# Nanobody substitutions against a helix-turn-helix domain protein

The target is a helix-turn-helix domain protein from Planctomycetia.

Target sequence: MTESETEYLTIKAACELLGVSHNTLRSWGAAEKIVEYRHPVNNYRLFRKDDVLELKERLANPQPNKSAPAKQRKAK

Starting nanobody, numbered sequentially along the chain: DVQLQASGGGSVQAGGSLRLSCVASQNVSNFLYLGWYRQVPGSQRERVALIRRSHTEYAGSVEGRFTISRDNAKNSIYLQMNNLKPEDSAVYYCRATDFDVYWGQGTQVTVSS

Computed backbone of the complex, before any changes:
């Protein structure tokens, strides 16, 4: 019986919520921009739903007051 | 611009305790994740502890001995390290992620038997 305390999403469901490709989300997981988990039986990539929703909120609300854009800073 | 300043390393006998601090140049509530990583020479950095808005996670080797915490008023995170072992000796780094990844400078922890 699966515990319901924490909800995890498949890569497909996470990508649908985030509006990004599977390749993009796999790249973010590899860079630890979002924590990637593995299903204990089939080893599929899983993502915590609360992490995905938090990331979605941040992508939809860019930080206008995160100090003026650093002149030479590069985002990946 | 995000800067992270880690401190609190030092030398301690096995079984002892240390508390690491990391001060951010921005509100720590602005980050998706904050965490502590460690690295011994010749190895990859490994995640030791992670704190998000409502949850913490630990590497199995430190669970029950280390505690990560956050103080929003001081823009800081901490790592309380108890019951230290020689294998905990490493350079410790704090890390923050808002979408970009930011690293602090390392602070050396040395645990002697």
């Amino acid at each position: 019986m699966t515990e319901s305390e924490t909800e995890y999403l498949t890569i497909k469901a996470a990508c649908e919520l985030l509006g990004v490709s599977h390749n993009t989300l796999r790249s973010w997981g590899a860079a630890e921009k979002i924590v990637e988990y593995r299903h204990p039986v089939n080893n599929y990539r899983l993502f915590r739903k609360d992490d995905v929703l938090e990331l979605k909120e941040r992508l939809a609300n860019p930080q206008p007051n995160k100090s003026a854009p650093a002149k030479q800073r590069k985002a990946k | 611009d995000v800067q992270l300043q880690a401190s609190g390393g030092g030398s301690v006998q096995a079984g002892g305790s240390l508390r690491l601090s990391c001060v951010a140049s921005q509100n720590v509530s602005n980050f998706l994740y904050l965490g502590w990583y460690r690295q011994v020479p010749g190895s990859q950095r490994e995640r030791v502890a992670l704190i998000r808005r409502s949850h913490t996670e630990y590497a199995g080797s430190v669970e029950g001995r280390f505690t990560i915490s956050r103080d929003n008023a001081k823009n800081s995170i901490y790592l309380q390290m108890n019951n230290l072992k020689p294998e905990d000796s490493a350079v410790y780094y704090c890390r923050a992620t808002d979408f970009d990844v930011y690293w602090g400078q390392g602070t050396q922890v040395t645990v002697s038997s």

All structures and binding changes here are computed predictions, unconfirmed by measurement.

## R52D, R95H and T97S

Is predicted binding better after R52D, R95H and T97S, or not?

Result: Not. It's far worse, and the starting design remains the baseline. There, binder R52 forms a salt bridge with target D51 and a hydrogen bond with target Y37. In CDR3, R95 bonds to the backbone of target E32, and T97 rests against target K33. An aspartate facing D51 may be repelled, but the variant cannot be placed reliably, and no single substitution can be blamed.

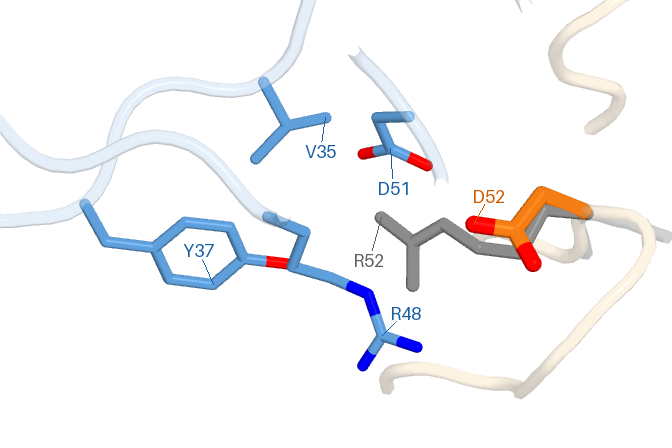
R52D laid onto the earlier pose, with the old side chain gray, the new one orange, and target V35, Y37, R48 and D51 blue. These views use one predicted model apiece and draw its polar contacts as dashes; the discussion ignores those that don't recur across predictions.

## F99L

Assume F99L is introduced. Is binding predicted to drop?

Result: No, it's predicted to rise, and F99L enters the baseline. This CDR3 residue keeps its backbone hydrogen bond to target K33 and its packing against target W28 and L55, while trading contact with L59 for K33. The smaller leucine may fit this largely hydrophobic patch more comfortably. Elsewhere, binder S54 gains a hydrogen bond to target D50.

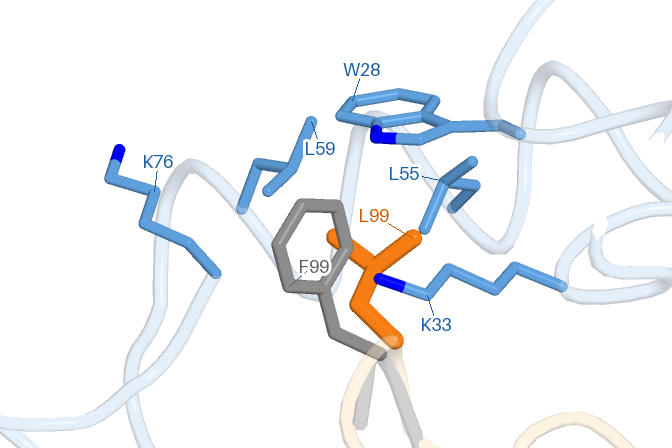
F99L beside target W28, K33, L55 and L59.

## L32F and R52S

What is the expected affinity change with L32F and R52S?

Result: A large increase, and both join the baseline. In CDR1, L32 meets only target E54, whereas F32 lies against I34, D51, E54, L55 and R58, spanning a loop and a helix. Binder S52 gives up arginine's bonds to target Y37 and D51 but removes a positive charge near target R48. Fuller packing and reduced repulsion may both contribute.

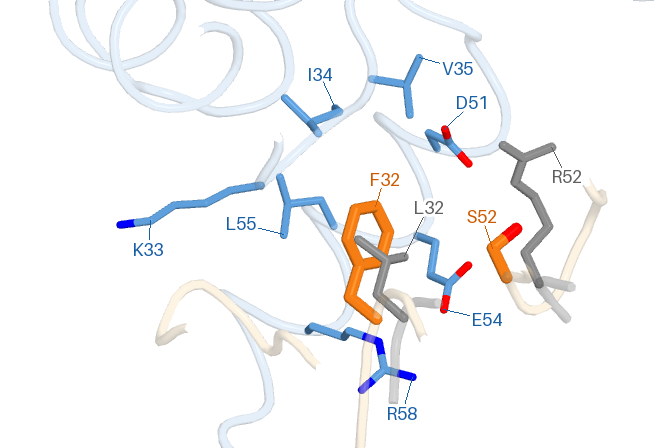
L32F and R52S near target I34, D51, E54, L55 and R58.

## F32L

Is modelled binding better after F32L, or not?

Result: Not. It's worse, so F32 stays. Leucine again reaches only target E54. Because binder S52 is retained, this reversal isolates the benefit of phenylalanine, whose ring probably fills space that leucine leaves empty.

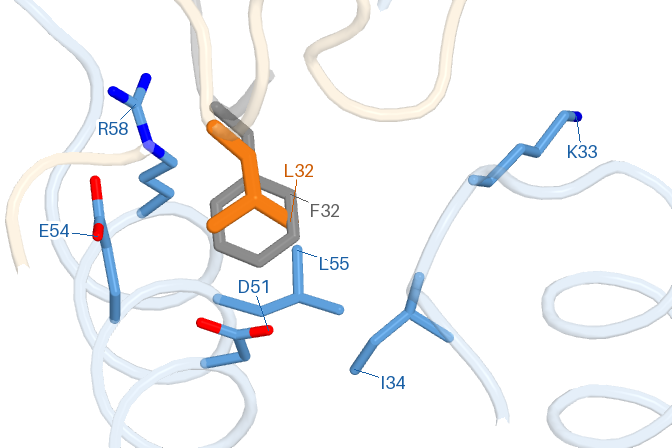
F32L against target I34, D51, E54, L55 and R58.

## Y33W

Assume Y33W is introduced. Is binding predicted to drop?

Result: Yes, it's predicted to drop sharply, and the baseline stands. Binder Y33, in CDR1, nestles against target K33, I34, V35 and D51, hydrogen bonding to D51 and the V35 backbone. Tryptophan is bulkier and lacks the hydroxyl, a plausible problem, although the variant yields no dependable model of the complex.

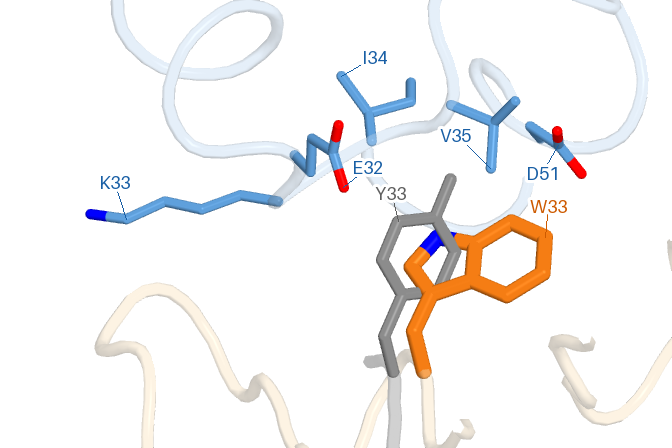
Y33W beside target K33, I34, V35 and D51.

## S29G, L50V and R95I

What affinity change is expected from S29G, L50V and R95I?

Result: A large decrease, so none is kept. In the baseline, binder S29 bonds through its backbone to target R58, L50 grazes target V35, and R95 bonds to the backbone of target A31 and E32. An isoleucine side chain cannot donate those hydrogen bonds. That may matter, but the variant's placement is uncertain and the three effects cannot be separated.

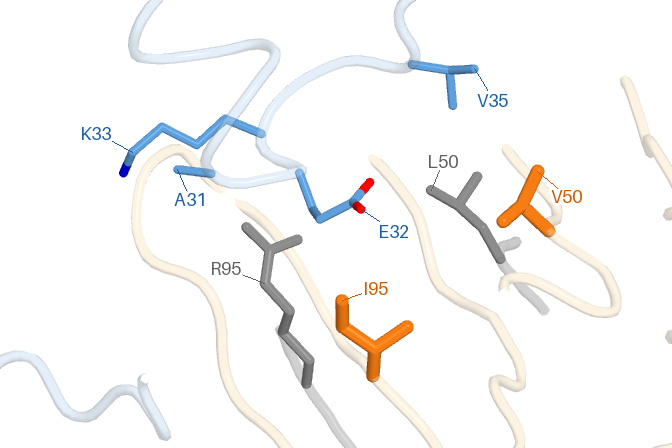
R95I and L50V near target A31, E32, K33 and V35.

## F32W and R53K

Is predicted binding better after F32W and R53K, or not?

Result: Not. It's much worse, and the baseline holds. Binder W32 gains a hydrogen bond to the backbone of target K33 but loses packing against I34 and D51. In CDR2, K53 still touches target E54 but lacks arginine's salt bridges to E54 and E57. Keeping the charge does not preserve the pairing, though either substitution could explain the decline.

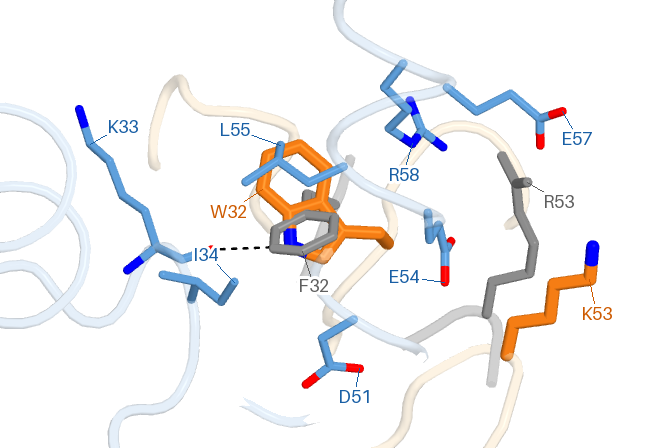
F32W and R53K with target K33, I34, D51, E54 and E57.

## F31R, Y33N and L50I

Suppose F31R, Y33N and L50I are introduced. Is binding predicted to drop?

Result: Yes, a steep drop is predicted, and all are discarded. In the baseline, binder F31 bonds to target R58 through its backbone, and L50 only brushes target V35. Asparagine is probably too short to replace binder Y33 between target V35 and D51, but no trustworthy bound arrangement emerges to confirm this.

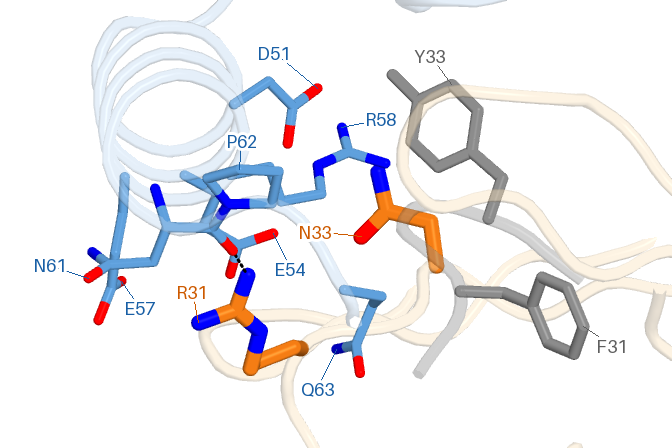
Y33N and F31R with target D51, E54, E57 and R58.

## Y33K, R53I and L99Y

What is the expected affinity change with Y33K, R53I and L99Y?

Result: A large decrease, leaving the baseline unchanged. The binder loses its ring at 33 and the charge that pairs with target E54 and E57, and puts a larger, more polar residue where leucine meets target W28 and L55. Any of these could hurt, and the new contacts cannot be modelled reliably.

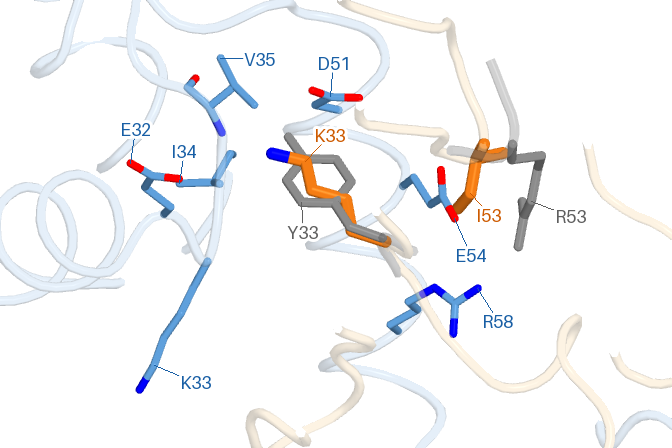
Y33K and R53I laid onto the earlier pose, near target V35, D51, E54 and R58.

## F32W and R53Q

Is computed binding better after F32W and R53Q, or not?

Result: Not. It's far worse, and neither is adopted. Here binder W32 contacts the same target residues as phenylalanine, while neutral Q53 loses the salt bridges to target E54 and E57. This suggests that arginine matters, but both variants replacing it with K or Q also carry W32, so tryptophan's bulk remains a possible cause.

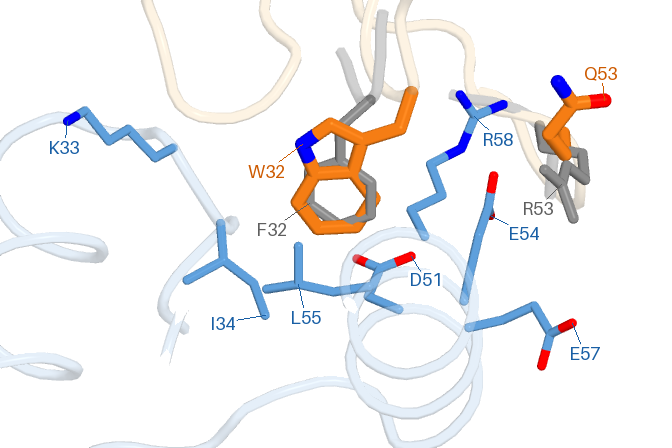
F32W and R53Q beside target I34, E54, L55, E57 and R58.

## H55G and E57N

Assume the binder receives H55G and E57N. Is binding predicted to drop?

Result: Yes, it's predicted to drop, so the baseline stays. In CDR2, glycine loses histidine's hydrogen bond and packing with target R48. Binder N57 still bonds to target Y37 but shifts its packing to V35, and binder R53 loses its salt bridge to target E54. Together these changes may loosen the loop's hold.

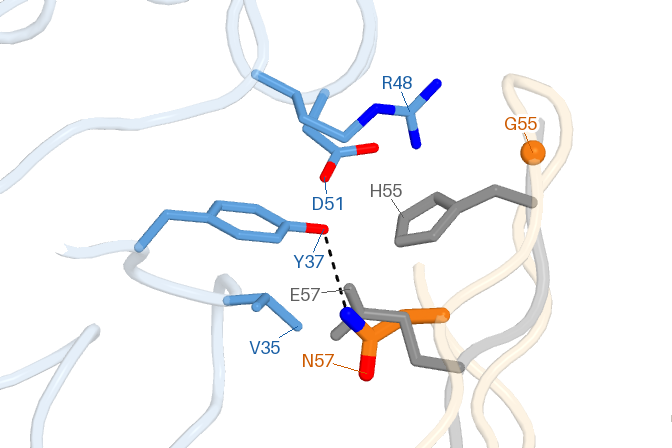
E57N and H55G near target V35, Y37, R48 and D51.

## H55R, T97S and D98I

What affinity change is expected from H55R, T97S and D98I?

Result: An increase, and all three enter the baseline. Binder R55 replaces histidine's hydrogen bond to target R48 with one to target Y37 and a salt bridge to D51, which may outweigh lying against positively charged R48. In CDR3, S97 loses a marginal contact with target K33, while I98 skims target K33, L55, R58 and L59, where aspartate has no stable contact. Binder L99 shifts from target K33 and L55 toward L59. The credit cannot be assigned to one substitution.

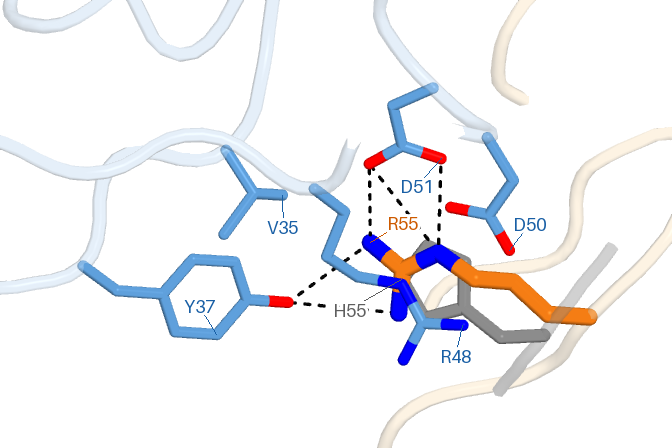
H55R beside target Y37, R48, D50 and D51.

## L50M

Is predicted binding better after L50M, or not?

Result: Not. It's worse, and L50 stays. Either side chain at this CDR2 position makes only glancing contact with target V35, so the contacts do not explain the loss.

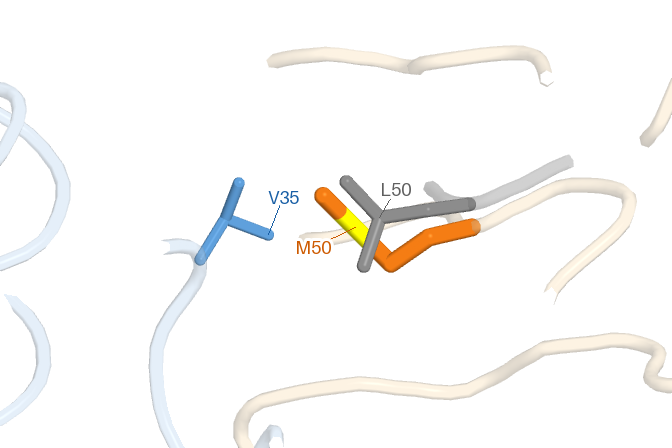
L50M next to target V35.

## S29G and Y33F

Suppose S29G and Y33F are introduced. Is binding predicted to drop?

Result: Yes, a drop is predicted, and neither is retained. Binder G29 preserves the backbone bond to target R58. F33 still lies along target K33, I34 and V35, but loses both hydrogen bonds and its packing with D51, while binder F32 loses target I34. The missing hydroxyl is the likelier cause, though glycine's flexibility could contribute.

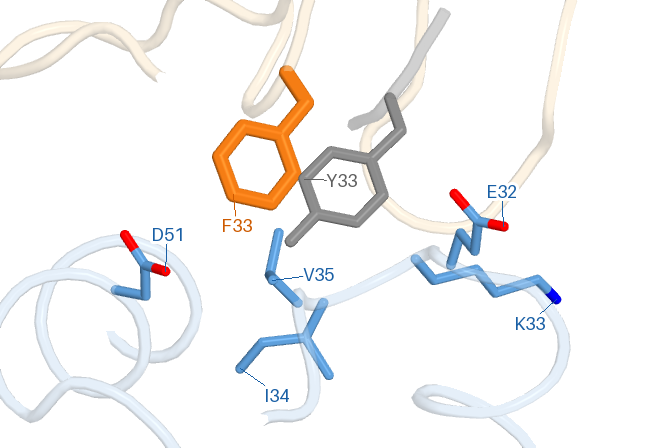
Y33F against target K33, I34, V35 and D51.

## E57N and L99F

What is the expected affinity change with binder substitutions E57N and L99F?

Result: A large decrease, so the baseline holds. N57 loses glutamate's hydrogen bond and packing with target Y37, touching V35 instead. Binder F99 keeps its backbone bond to target K33 and contact with L59, but leaves W28 for P62. Both residues appear in earlier, less favored designs, so each may contribute.

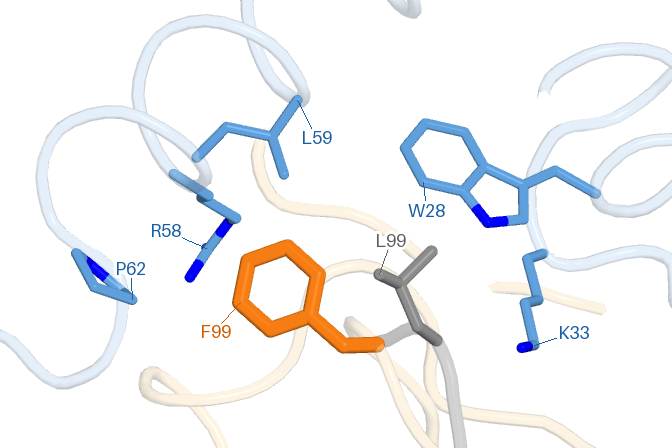
L99F with target W28, K33, L59 and P62.

## F32H and I98D

Is modelled binding better after F32H and I98D, or not?

Result: Not. It's far worse, and both are dropped. The smaller, more polar H32 retains target E54, L55 and R58 but loses I34 and D51. Binder D98 remains peripheral and no longer brushes target L59. Reduced hydrophobic contact is a plausible explanation at both sites.

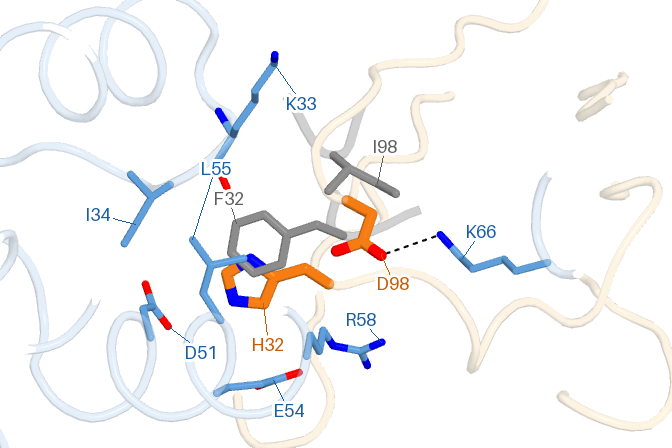
F32H and I98D near target I34, D51, E54, L55 and R58.

## What the target wants from a binder

The best design carries L32F, R52S, H55R, T97S, D98I and F99L. It is predicted to bind far better than the start, with a confidently modelled interface.

Final sequence: DVQLQASGGGSVQAGGSLRLSCVASQNVSNFFYLGWYRQVPGSQRERVALISRSRTEYAGSVEGRFTISRDNAKNSIYLQMNNLKPEDSAVYYCRASILDVYWGQGTQVTVSS

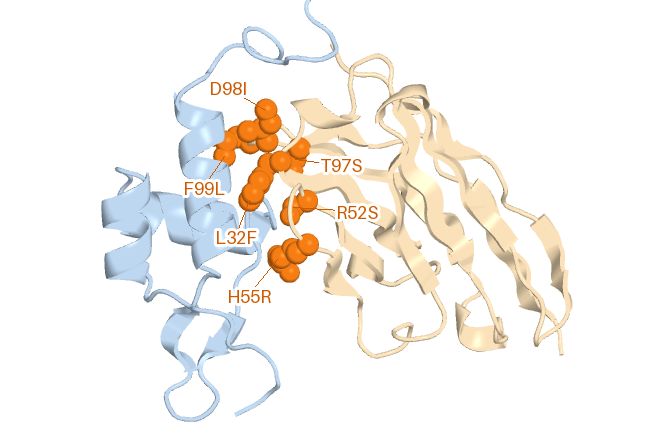
The final complex, with the target pale blue, the binder pale orange and side chains that differ from the start as orange spheres.

The predictions favor two aromatic residues in CDR1: phenylalanine at 32, between target I34 and the helix bearing D51 to R58, and tyrosine at 33, hydrogen bonding to target V35 and D51. The backbone of binder residues 29 to 31 holds target R58. In CDR3, they favor leucine over phenylalanine at 99, beside target W28.

Around this core, they favor long charged side chains, although the evidence comes from combined substitutions. Binder R53 pairs with target E57, binder R55 with target D51, binder E57 with target Y37, and binder R95 with the backbone of target A31 and E32. Framework Y37 and R47 also engage target E32 but are untested. Serines at binder positions 52 and 97 and isoleucine at 98 accompany predicted gains.

The predictions argue against leucine at binder position 32, tryptophan at 33 and methionine at 50. Less directly, they disfavor the other replacements tried at 32 and 33, and combinations that strip away the surrounding salt bridges and hydrogen bonds.